User: The target is a tetratricopeptide repeat protein from a Marinimicrobia bacterium: MSKEINKINELLKIYPQDVVLMISLAQAYFDNKDYQKAVDTSREILQINPDYSVAYRILGRALVKTEELTDAIKTYKKGIVVAGKNGDLQVAKEMTVFLGRLEKN

The starting minibinder is: EREREREIEREIREALRRLRRALQSGNQEEAVALLAELLRLLERYAEVNGEDAEELKRILKRIYDAHFPDNQ

Expert: All structures and effects on binding described here are computed, not measured.

User: What does I63E do to the binder?

Expert: I63, in the binder's third helix, rests against target V20 and S24. The swap is predicted to destabilize the complex greatly. The mutant has no reliable pose, so its contacts are unknown, but pressing a charged group against valine is probably costly. The starting design remains the incumbent.

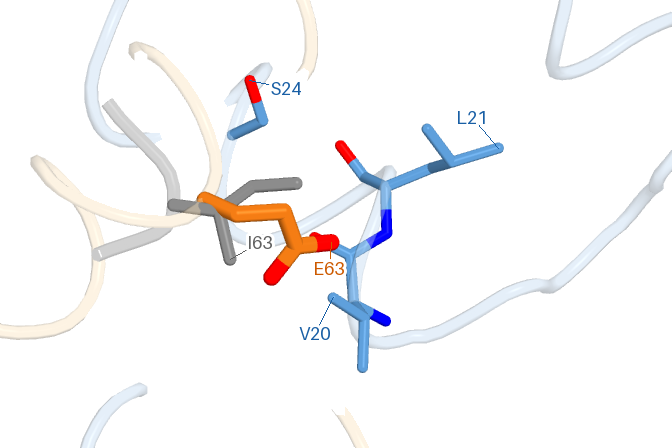
I63E overlaid on the incumbent's pose near target V20, L21 and S24, with the old side chain gray, the new one orange and target residues blue. Each close-up shows one of several predicted models, with close polar atoms joined by dashes; a bond that most other predictions lack is treated as absent in the text.

User: What about its neighbor, with R62Q?

Expert: Binder R62 lies against target E4, Q27 and A28 and forms salt bridges with E4 and D31. Predicted binding is weaker, and the swap is dropped. The new contacts are uncertain. Glutamine likely covers less of this patch and offers nothing to make up for the salt bridges.

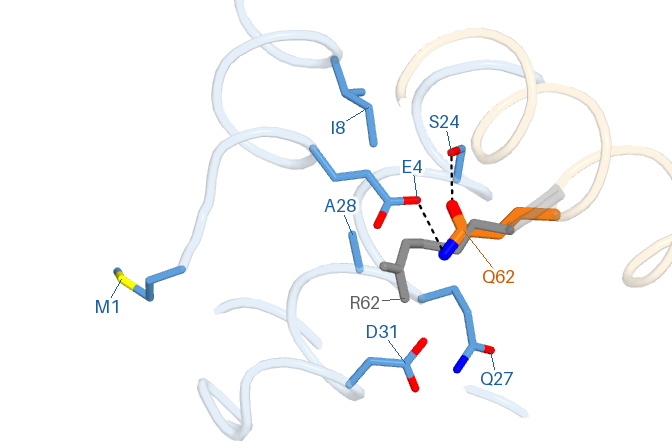
R62Q beside target E4, Q27, A28 and D31.

User: How does L23Y+D52K fare?

Expert: L23, in the binder's first helix, grazes target V20, while D52, in a binder loop, forms a salt bridge with target K7. The pair is strongly disfavored by the calculation and is discarded without a dependable pose. Lysine may repel K7 and tyrosine may crowd V20, but their effects cannot be separated.

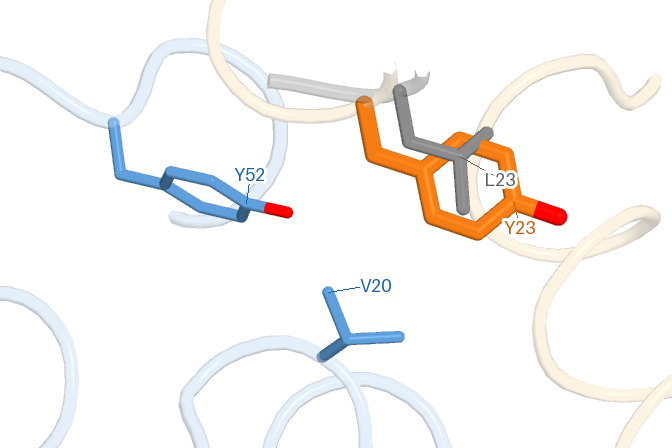
L23Y near target V20 and Y52.

User: And R62N+P69N?

Expert: Binder R62 pairs with target E4 and D31, and P69, in the loop after the third helix, leans on target R57 and E94. This mutant is predicted to weaken binding, so the incumbent stays. Its placement is unclear. Asparagine may be too small to span the patch at 62, and losing proline may loosen the binder's tail.

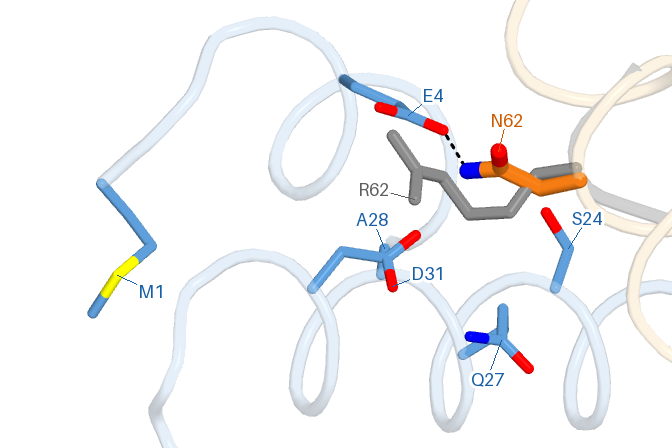
R62N among target E4, Q27, A28 and D31.

User: What happens with L23D alone?

Expert: Binder L23 makes only glancing contact with target V20. The swap is predicted to be deleterious and is not kept. No trustworthy structure emerges, but even a lightly engaged position may be a poor home for a charge when it faces a nonpolar side chain.

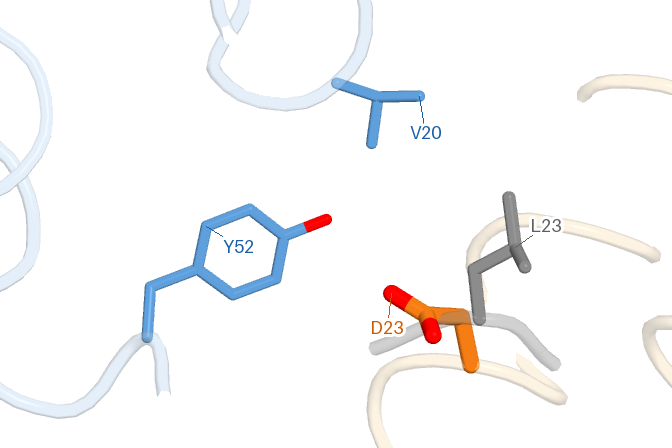
L23D superimposed on the incumbent's pose, near target V20 and Y52.

User: What does D52Q do?

Expert: It replaces the binder loop aspartate that pairs with target K7. Predicted binding is weaker, leaving the incumbent in place. Although the mutant's contacts are unresolved, neutral glutamine cannot form a salt bridge, which suggests that negative charge near K7 is useful.

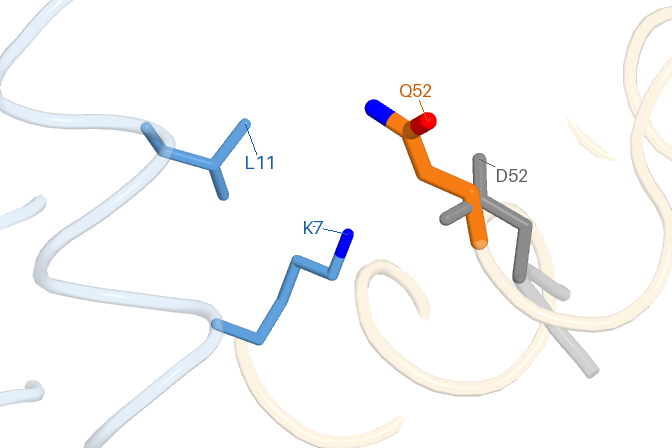
D52Q beside target K7 and L11.

User: How about R20V+P69V?

Expert: R20, in the binder's first helix, forms a salt bridge with target D18 and touches target V20. Binder P69 meets target R57 and E94. The pair is predicted to be roughly neutral and is not adopted.

The valine at 20 only brushes target Y52, while the one at 69 settles against target Q90, V91 and E94. Elsewhere, binder E9 gains a hydrogen bond to target Y15, binder R13 takes over the salt bridge to D18, and binder L16 meets target V20. These gains plausibly offset the losses.

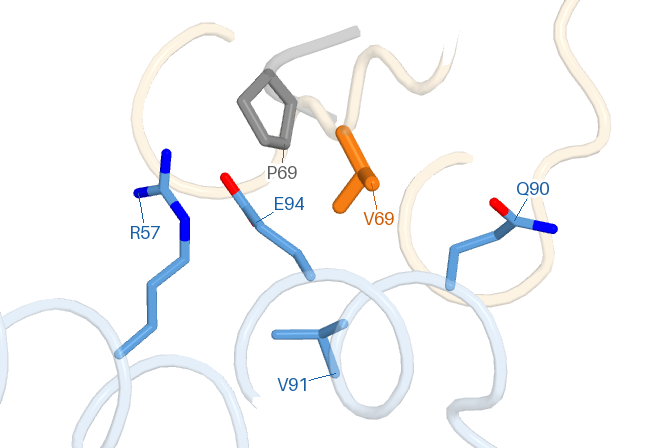
P69V among target R57, Q90, V91 and E94.

User: What is the effect of A66H?

Expert: A66, in the binder's third helix, makes a backbone hydrogen bond with target R57. The swap is predicted to destabilize the complex and is set aside. The mutant cannot be placed with confidence. A backbone bond does not require alanine, so the likelier trouble is a ring too bulky for the space.

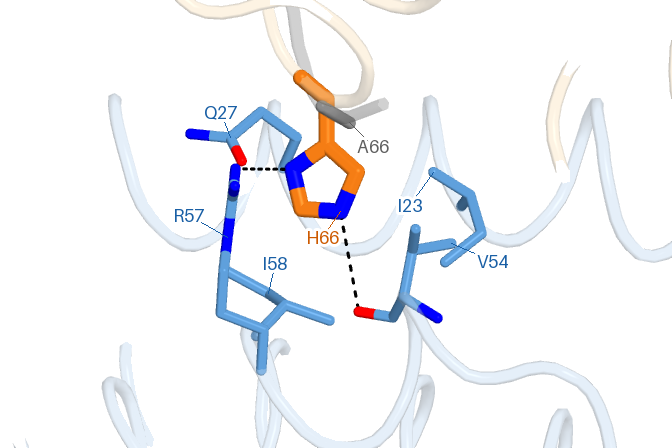
A66H near target I23, Q27, V54, R57 and I58.

User: And I63K?

Expert: This again replaces the binder isoleucine facing target V20 and S24. Predicted binding is much weaker, and the incumbent stands. There is no credible pose to inspect, but since both charges fare badly, the site probably needs a nonpolar side chain.

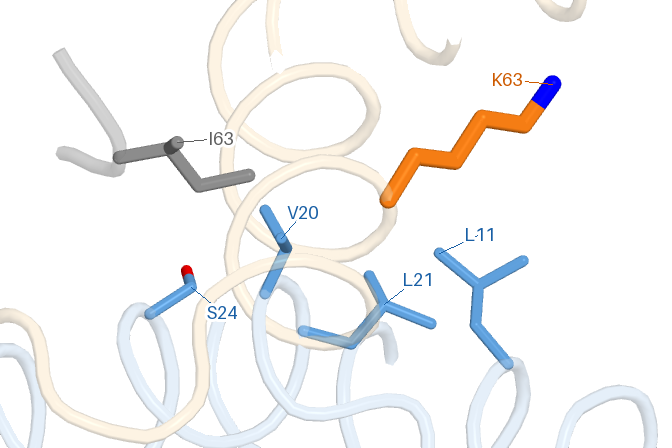
I63K laid over the incumbent's pose, with target L11, V20, L21 and S24.

User: What does H67P do?

Expert: H67, late in the binder's third helix, nestles against target I23 and V54 and hydrogen-bonds to target Y52. The swap is predicted to be highly deleterious and is rejected. Its geometry is uncertain, but proline cannot reproduce the side-chain hydrogen bond and may also distort the helix.

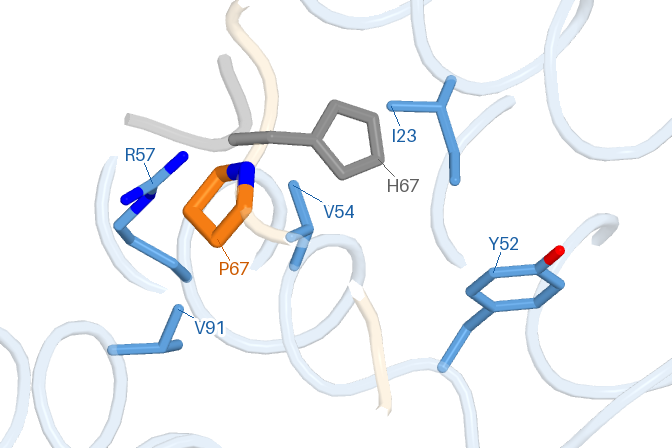
H67P near target I23, Y52 and V54.

User: How does I59M+A66G turn out?

Expert: Both lie in the binder's third helix, where I59 contacts target E4, K7 and I8, and A66 has its backbone bond to target R57. The pair is predicted to weaken binding sharply and is dropped, with no clear pose. Methionine may fit less snugly than branched isoleucine, or glycine may make the helix too flexible.

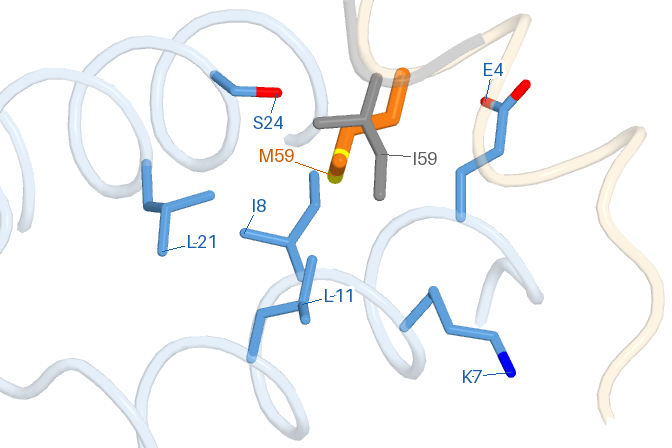
I59M beside target E4, K7, I8 and L11.

User: What about H67F?

Expert: Binder H67 combines contact with target I23 and V54 with a hydrogen bond to target Y52. Phenylalanine is heavily disfavored by the calculation, so histidine stays. The new contacts are unknown. Taken with the proline result, this suggests that a ring alone is insufficient and that histidine's polar nitrogen or smaller size matters.

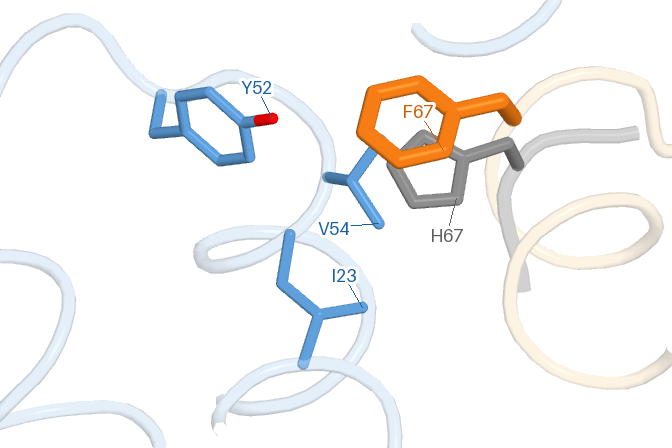
H67F with target I23, Y52 and V54.

User: And R62E?

Expert: This reverses the charge of the binder residue paired with target E4 and D31. It is predicted to destabilize the complex severely and is discarded. No firm pose is available, but repulsion from those acids would explain a larger penalty than glutamine incurs.

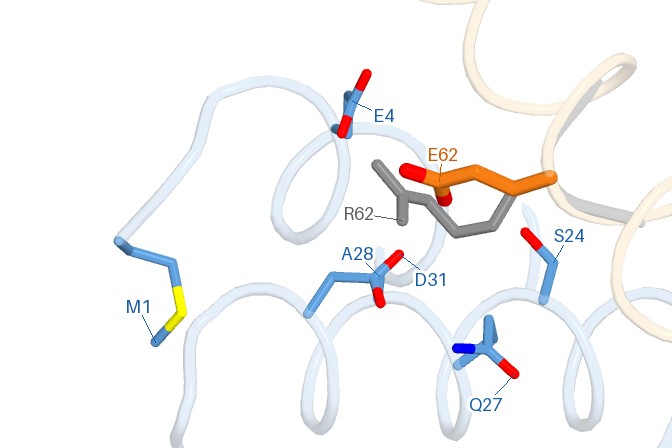
R62E near target E4, Q27, A28 and D31.

User: What does L56M do?

Expert: L56, in the binder's third helix, only skims target L11. The swap is predicted to strengthen binding greatly, and this mutant becomes the incumbent. M56 lies against both K7 and L11 of the target, probably because its longer, flexible chain reaches farther than leucine.

The binder's first helix gains contacts too: E9 meets target I14 and makes a backbone hydrogen bond with target Y15, and binder I12 rests on Y15. Some of the benefit may therefore come from better seating of the whole binder.

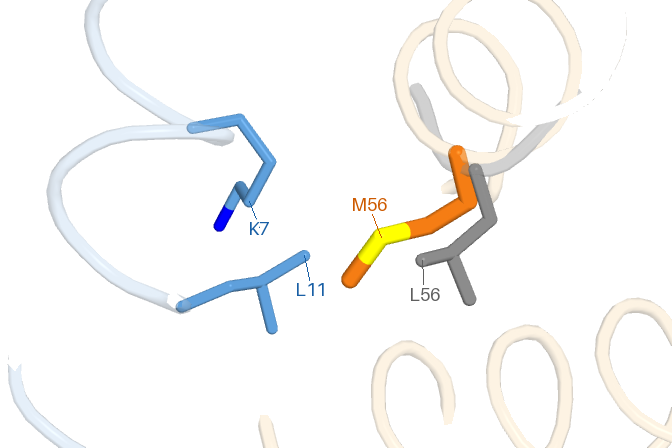
L56M beside target K7 and L11.

User: With M56 in place, how does I12V+E51L fare?

Expert: Binder I12 touches target Y15. E51, in a binder loop, forms a salt bridge with target K7 but also sits near the like-charged target E10. Predicted binding is far weaker, so the incumbent keeps only L56M. The mutant's arrangement is unreliable. Valine may lose reach toward Y15, and losing the salt bridge may outweigh any relief from repulsion, but neither swap is tested alone.

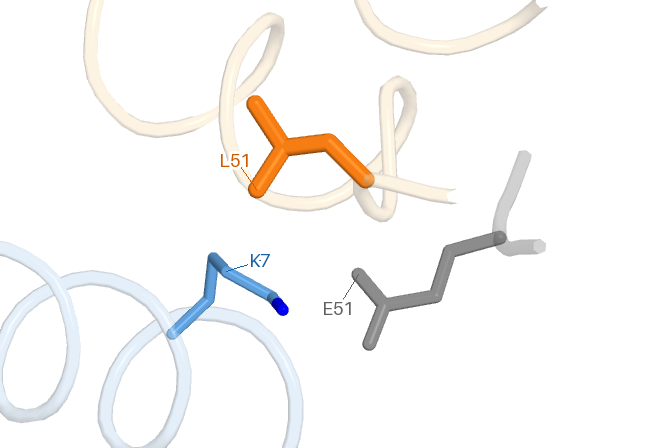
E51L overlaid on the incumbent's pose beside target K7.

User: What about R58K+R62Y?

Expert: In the incumbent's third helix, R58 touches target E4. Binder R62 contacts target M1, S24, Q27 and A28 and forms salt bridges with E4 and D31. The pair is predicted to stabilize the complex and joins L56M in the new incumbent.

Binder K58 keeps the contact with target E4 and adds a salt bridge to it. Y62 hydrogen-bonds to E4 and spreads across target E4, S24, Q27, A28 and D31. Meanwhile, binder E55 loses contact with target K7, and M56 with target L11. The broad ring may cover the patch while lysine takes over the charge pairing, though neither swap can be credited alone.

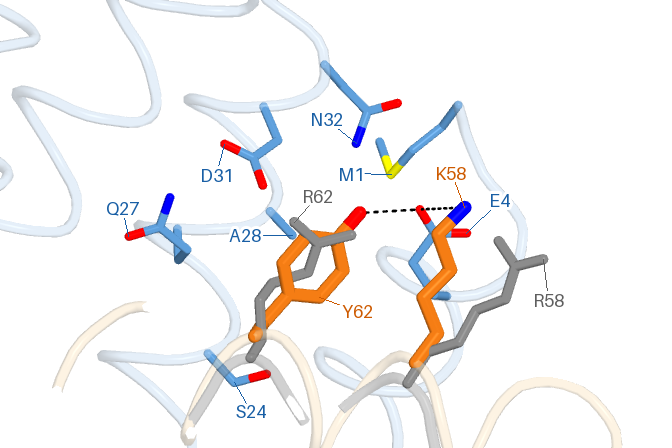
R58K+R62Y among target E4, S24, Q27, A28 and D31.

User: Which design is best overall?

Expert: It carries L56M+R58K+R62Y, and its predicted binding is much stronger than the starting design's, with a confidently modelled interface. Its sequence is: EREREREIEREIREALRRLRRALQSGNQEEAVALLAELLRLLERYAEVNGEDAEEMKKILKYIYDAHFPDNQ

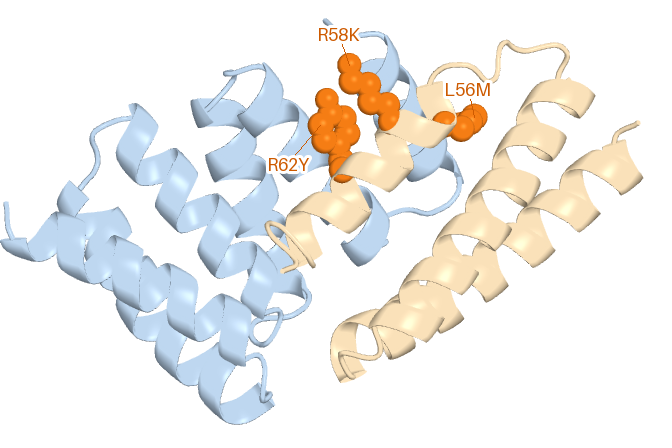
The whole final complex, with the target pale blue, the binder pale orange and the side chains of L56M+R58K+R62Y as orange spheres.

User: What does this target want from a binder?

Expert: The predictions favor an interface built around the binder's third helix: methionine at 56 reaching target K7, nonpolar I63 against target V20 and S24, a small alanine at 66, and histidine at 67 bonding to target Y52. Position 62 seems to need a large side chain that can bond to target E4, either arginine or, better, tyrosine together with K58. Keeping I59 against target K7 and I8 also looks prudent, though that evidence comes from a double swap.

Around this core, the predictions favor acidic binder loop residues near target K7. The first helix adds contacts with target I14, Y15, D18 and V20, and leucine is the preferred residue tried at binder position 23. Binder R20 and P69 appear more negotiable, since replacing both with valine changes little.

The calculations argue against either charge at 63, an acid at 23 or 62, smaller amides at 62, a bulky residue at 66, and proline or phenylalanine at 67.